Researcher: The site on this alphaproteobacterial MIP18 family-like domain-containing protein mixes greasy helix faces with a strand edge and charged loops, so a binder has to cover nonpolar surface while accommodating polar groups. Both chains are numbered sequentially.

Target: MTEQSTRDVIDLSTPADAPATAPARPADGTGAIPADELARITDAVVEALKSVYDPEIPVDIYELGLIYKVDLEDDRTLKVQMSLTAPGCPVAGEMPGWVQEAVEKVDGVEKALVDLTFEPPWTPDRMSDEARLALNMF

Starting nanobody: EVQLVESGGGVVQPGGSLRLSCVASRILFRLNEMAWYRQTPGNQRDWLATINPRGKPNYADSVKGRFTVSRDNAKNTVYLQMNSLRPEDTALYYCRDVWDDYWGQGTLVTVSS

Predicted starting complex, target first:
């Protein structure tokens, strides 16, 4: 069960359909998160982010494009970098906590660290086409 | 560790088309912004296009109207459709997560008669 150790071969000519038969349960407690679990966590995190709304704009923060970066560390700390639609938003101090609570409910996430950034500033170009059309009515 | 595998490069005549693919693993692909770059010998890597998690693209002026970036979140794959290729598009093409430091092998595109 040893021949998958040649991971230096990212070979464009090799068929990619066979070699990734890794065990369903990894042996190391803090090692790489299995690909199928990562996919599940990704989907669950997206749904959690869609449960959080901007209080002035009736669109969830995922569709608004307020989520800039999401990383899951091997120790299952989820790091979220996000922004706000306006720096003067009255809930600026509250929204990172709302996001943290939402994503920490995801099975496989042990804790979340959420940072606000305004570099780069959010612009409407970051939101989905559906959200842009809805917001043109404001 | 992030793994990115670019493919689809080749030799094509001026005016031709190619579609590049990039398969990503070990990232929260659906939540992260992906980008395409290219590099010619002796030069720094040039940004070409970015696509955010929901599929909204942005392009460098040099390729706008000729290149189209897209993503398939079910396959953890980002694509670059390149049309109206010119000899100056000859380069090694890379994809990456915007904030990741990893650079793969890339895929070579050669535009020549």
């Amino acid at each position: 069960m040893t021949e998958q150790s040649t991971r230096d071969v990212i070979d464009l000519s090799t068929p990619a359909d066979a070699p990734a038969t890794a065990p369903a349960r990894p042996a190391d407690g803090t090692g790489a998160i299995p690909a199928d679990e990562l996919a599940r966590i990704t989907d669950a995190v997206v749904e959690a982010l869609k449960s959080v709304y901007d209080p002035e704009i009736p669109v969830d923060i995922y569709e608004l494009g307020l989520i800039y970066k999401v990383d899951l560390e091997d120790d299952r700390t989820l790091k979220v970098q996000m922004s706000l639609t306006a720096p003067g938003c009255p809930v600026a101090g509250e929204m990172p906590g709302w996001v943290q609570e939402a994503v920490e409910k995801v099975d496989g996430v042990e804790k979340a660290l959420v940072d606000l950034t305004f570099e780069p500033p959010w612009t409407p170009d970051r939101m989905s086409d559906e959200a842009r059309l809805a917001l043109n009515m404001f | 560790e992030v793994q990115l595998v670019e493919s689809g490069g080749g030799v094509v005549q001026p005016g031709g088309s190619l579609r590049l693919s990039c398969v990503a693993s070990r990232i929260l692909f659906r939540l992260n912004e992906m980008a395409w770059y290219r590099q010619t010998p002796g030069n720094q890597r040039d940004w070409l296009a970015t696509i955010n998690p929901r599929g909204k693209p942005n392009y460098a002026d040099s390729v706008k109207g000729r290149f189209t970036v897209s993503r398939d979140n079910a396959k953890n794959t980002v694509y670059l459709q390149m049309n109206s290729l010119r000899p100056e598009d000859t380069a090694l093409y890379y994809c990456r997560d915007v904030w990741d430091d990893y650079w793969g092998q890339g895929t070579l595109v050669t535009v020549s008669s």

Modeller: Every structure and binding outcome here is computed, not measured.

Researcher: How would P53V/W99F change the interaction with the target?

Modeller: It is predicted to strengthen it, making this the current lead. In CDR2, V53 rests against target Y62, which proline only grazed. In CDR3, F99 keeps tryptophan's contacts with target Y68 and K69 and adds P120. Either gain in packing could be responsible.

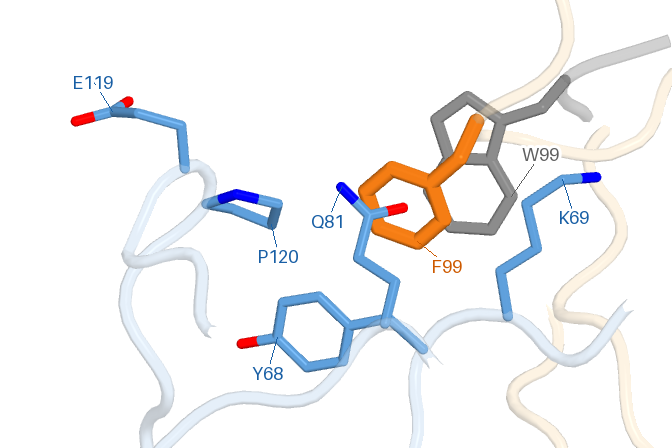
W99F near target Y68, K69 and P120, with the old side chain gray, the new orange and target residues blue. Throughout, dashed lines are the polar contacts of just the one model drawn; the discussion ignores those that don't recur across predictions.

Researcher: My budget only covers variants that improve binding. Does L31V/D100F qualify?

Modeller: No, predicted binding falls sharply. In CDR1, L31 packs against target T42, V45, V46 and V70, while CDR3's D100 skims target K69. The variant has no reliable pose, so shorter valine and bulky phenylalanine both remain suspects.

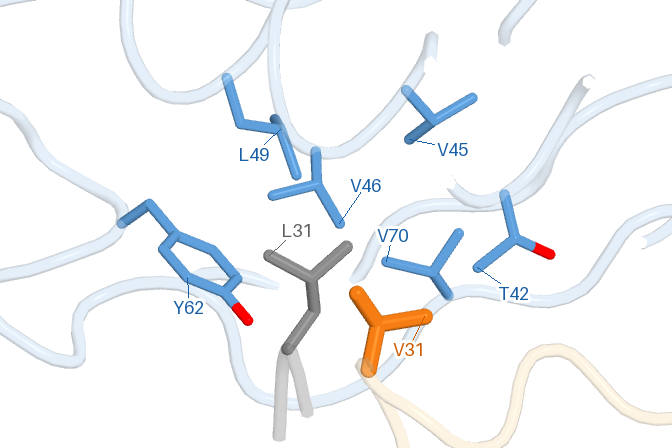
L31V near target T42, V45, V46 and V70.

Researcher: How would binding shift with N52T/V53P?

Modeller: It probably wouldn't, so the lead stays. These CDR2 positions lose a light touch on target R126 and packing on Y62, while binder K56 gains a salt bridge to target D129, perhaps compensating.

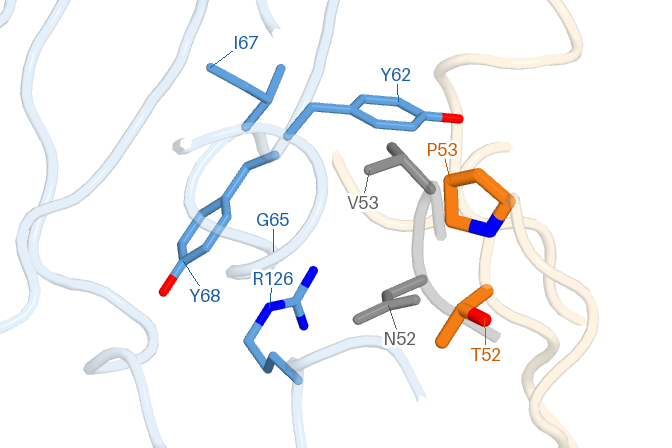
N52T/V53P near target Y62 and R126.

Researcher: What would R54K/F99M do to the interaction?

Modeller: Likely little, and the lead stands. In CDR2, lysine keeps arginine's salt bridge to target E63 but loses that to E130. Methionine holds target K69, trading Y68 and P120 for Q81. Each retains some of the old chemistry, which may explain the tie.

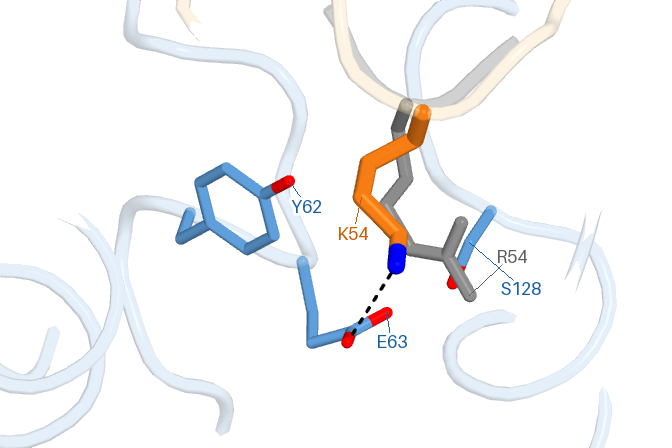
R54K near target Y62, E63 and S128, with the old binder laid onto the new pose.

Researcher: Does L28F earn a place in the budget?

Modeller: It doesn't; predicted binding goes down. CDR1's L28 lies against target L38, V70, D71 and L72. Phenylalanine leaves D71 and adds I41, T42 and L78, so lost packing hardly explains it. Perhaps the rigid ring fits less comfortably.

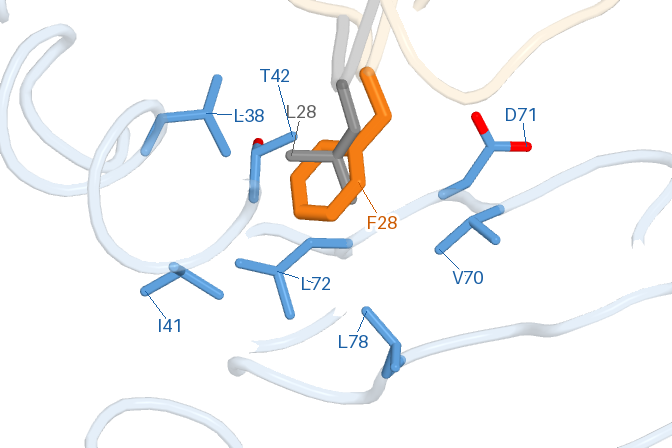
L28F near target L38, I41, V70, L72 and L78.

Researcher: Where would binding go with R54I?

Modeller: It would probably strengthen greatly, giving a new lead. Arginine's salt bridges to target E63 and E130 disappear, but isoleucine packs against Y62, E63, M127 and S128, and binder K56 pairs with target D129. Despite nearby acids, this spot seems to prefer compact nonpolar packing; exposed salt bridges often contribute little.

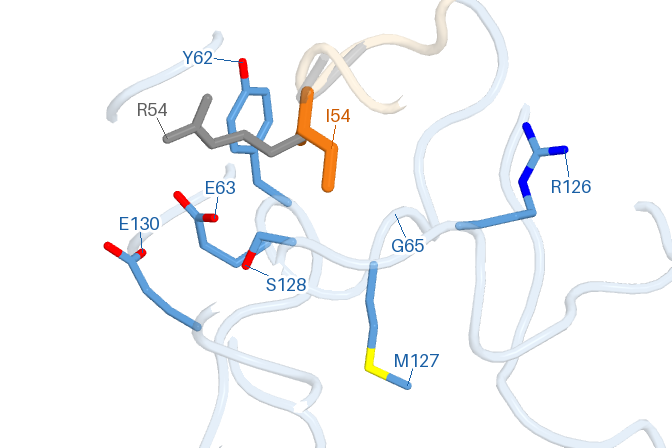
R54I near target Y62, E63, M127, S128 and E130.

Researcher: How would V53F/D100Y affect the interaction?

Modeller: It is expected to weaken it severely. Valine sat against target Y62 and aspartate brushed K69; with both made aromatic, no dependable pose emerges. Crowding is plausible, but I can't say where.

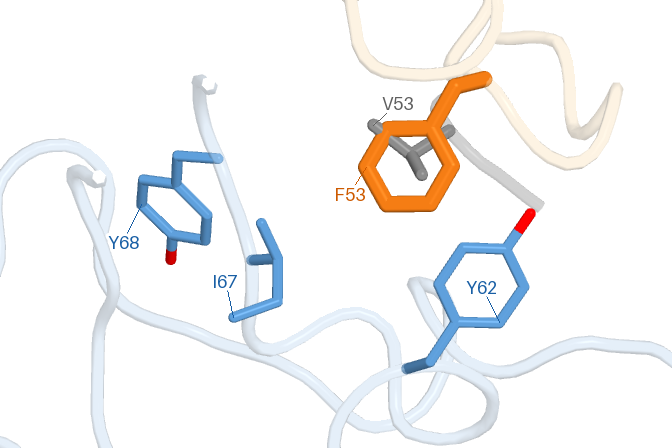
V53F near target Y62, I67 and Y68.

Researcher: Would N32E/V53R make the cut?

Modeller: No, predicted binding drops steeply. CDR1's N32 hydrogen-bonds to target K69 and V70's backbone. Glutamate forms a salt bridge with K69 but approaches the like-charged D71, while arginine reaches past target Y62 to I67. The pose shifts, breaking binder L31's backbone bond to target V70. Either new charge could be responsible.

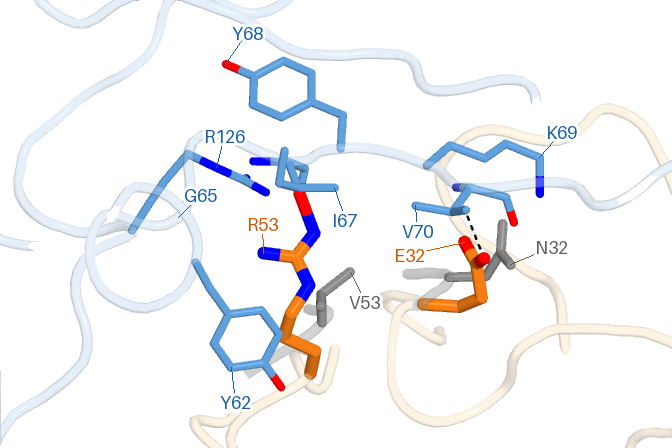
N32E/V53R near target Y62, I67, K69 and V70.

Researcher: How would binding respond to L31I?

Modeller: It would likely weaken a great deal. Isoleucine keeps target V70 but loses T42, V45 and V46, and the binder shifts, separating its R30 from target D43. Isoleucine branches nearer the backbone than leucine, so shape apparently matters beyond greasiness.

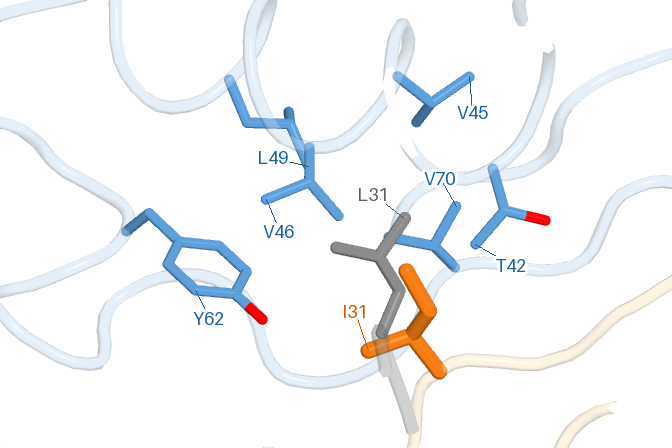
L31I near target T42, V45, V46 and V70.

Researcher: How would I54V/D100G alter the interaction?

Modeller: It is predicted to strengthen it, and becomes the lead. Valine keeps target Y62 and S128 while releasing E63 and M127; glycine, like aspartate, just skims K69. Binder L31 gains target Y62. Smaller residues may let the loops settle, though neither mutation is isolated.

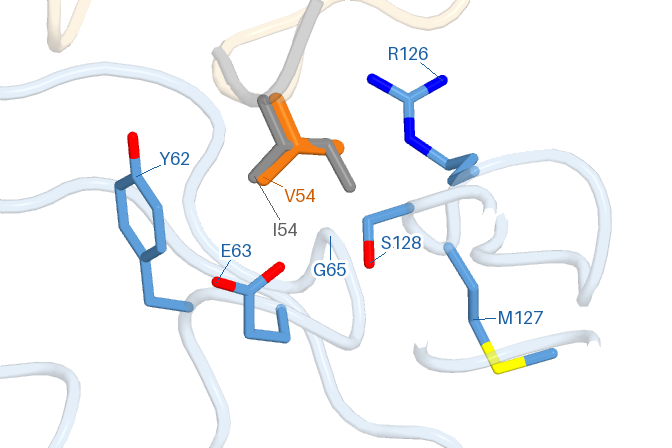
I54V near target Y62, E63, M127 and S128.

Researcher: Is R30T/V54P worth funding?

Modeller: Yes, predicted binding rises, so both carry forward. In CDR1, threonine keeps only target V46, giving up contacts including arginine's salt bridge to D43, but also escaping repulsion from K50. Proline packs against target G65 and S128, and in the shifted pose binder V53's backbone hydrogen-bonds to target Y62. Charge relief or a stiffer loop could help.

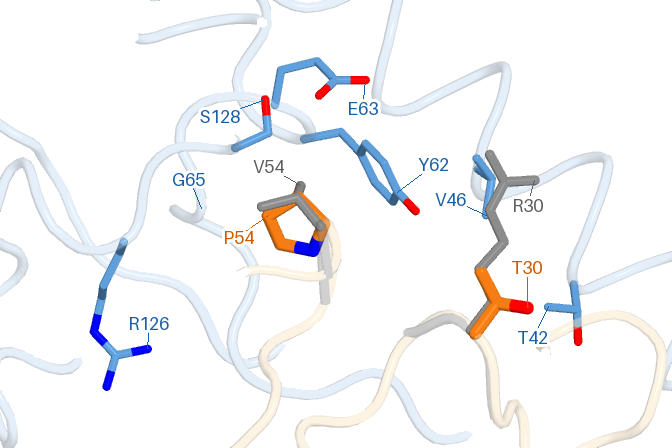
R30T/V54P near target V46, G65 and S128, with the old binder laid onto the new pose.

Researcher: How would binding move with L31F/V53I?

Modeller: It would likely weaken. Phenylalanine keeps most of leucine's contacts but loses target Y62. Isoleucine extends to target I67 and Y68, forfeiting the backbone bond to Y62. The added bulk may be what displaces the binder.

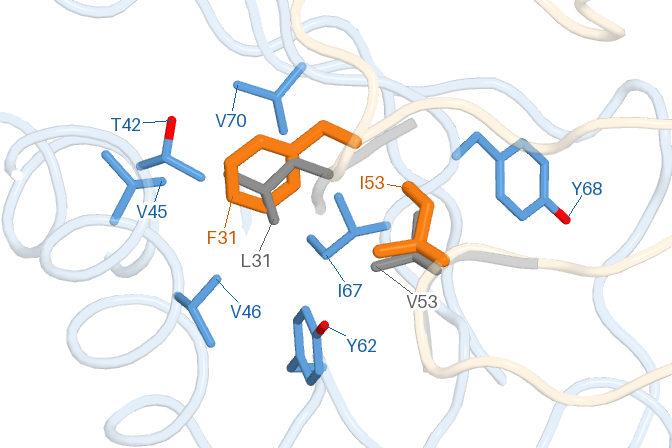
L31F/V53I near target V46, Y62, I67 and Y68.

Researcher: What would R26Q/G100H do to the interaction?

Modeller: The prediction is weaker binding. CDR1's position 26 loses its faint contact with target L38. Histidine, unlike glycine, packs against target K69 and hydrogen-bonds to D71, but the pose shifts and binder N32 loses its bond to K69. The new contacts may come at their neighbours' expense.

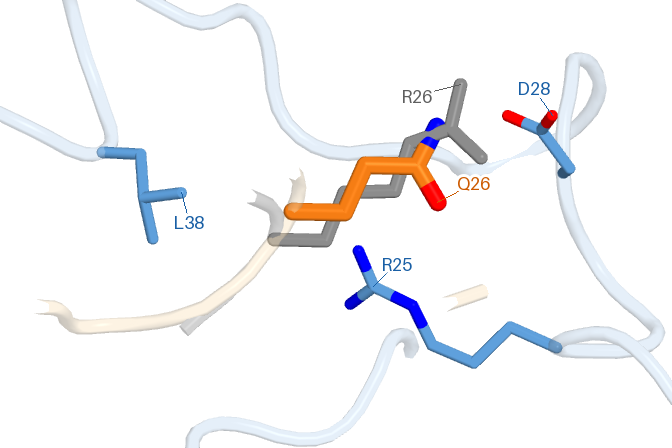
R26Q near target R25, D28 and L38.

Researcher: Does N52T/V53I qualify for the budget?

Modeller: It doesn't; computed binding declines. Shorter threonine loses asparagine's hydrogen bond to target R126's backbone, and isoleucine again trades the Y62 bond for wider packing. The shifted binder also loses its K56 salt bridge to target D129. These polar losses may outweigh the packing.

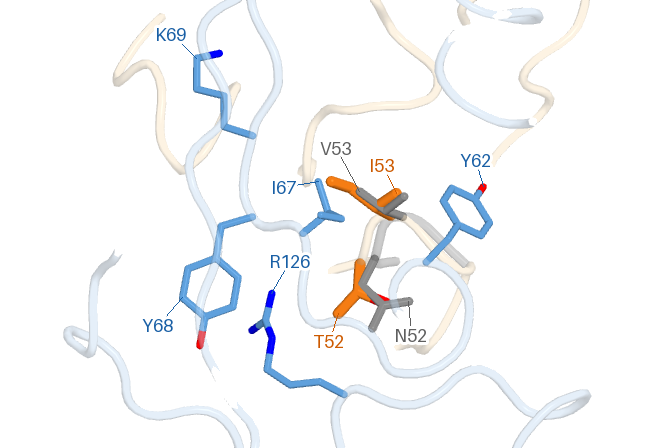
N52T/V53I near target Y62, I67, Y68 and R126.

Researcher: How would binding shift with P54Y/K56Y?

Modeller: It would probably weaken dramatically. Replacing proline, Y54 hydrogen-bonds to the target backbone at Y62, E63 and G65, while Y56 swaps the D129 salt bridge for a backbone bond. But binder L31 loses its bond to target V70, suggesting the rings lever CDR1 out of place.

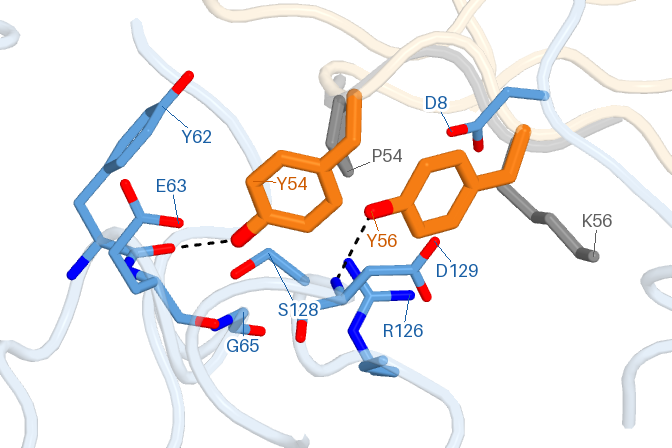
P54Y/K56Y near target Y62, E63, G65 and D129, with the old binder laid onto the new pose.

Researcher: How would N32I change the interaction?

Modeller: It is predicted to strengthen it, taking the lead. Asparagine's hydrogen bonds to target K69 and V70 give way to packing on K69, whose long hydrocarbon stem may suit isoleucine. As the pose shifts, binder R26 and E33 bond to the backbones of target I33 and Y68, respectively.

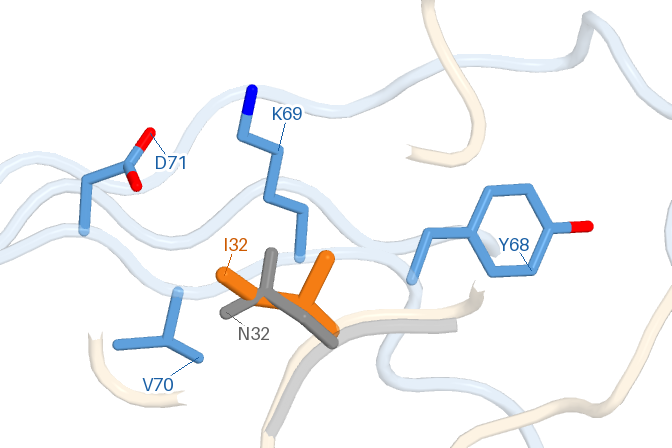
N32I near target Y68, K69 and V70.

Researcher: Which design comes out best overall?

Modeller: The one carrying R30T/N32I/P53V/R54P/W99F/D100G, with a confidently modelled interface and predicted binding far above the start.

Final nanobody: EVQLVESGGGVVQPGGSLRLSCVASRILFTLIEMAWYRQTPGNQRDWLATINVPGKPNYADSVKGRFTVSRDNAKNTVYLQMNSLRPEDTALYYCRDVFGDYWGQGTLVTVSS

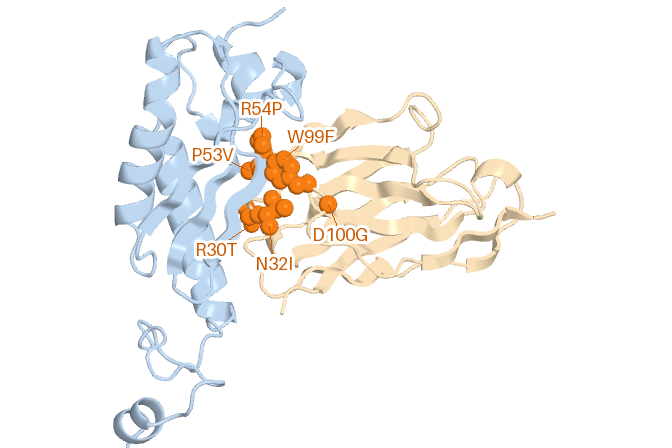
The final complex, target pale blue and binder pale orange, with side chains that differ from the start as orange spheres.

Researcher: So what does this target want?

Modeller: The predictions favor binder leucines at 28 and 31 against the nonpolar surface around target L38, V46 and V70, with backbone bonds from binder 31 and 33 along the strand edge. Target K69 is met by packing from binder I32, V98 and F99, and salt bridges from D97 and D101. In CDR2, they favor compact nonpolar residues at 53 and 54, with N52 bonding to target R126 and K56 pairing with D129. Small residues at binder 30 and 100 also feature, though only tested in combination.

They argue against isoleucine at 31, phenylalanine at 28 and a long cation at 54 and, less certainly, against bulk at 53, 54 or 100. Extra contacts that disturb CDR1's seating are best avoided.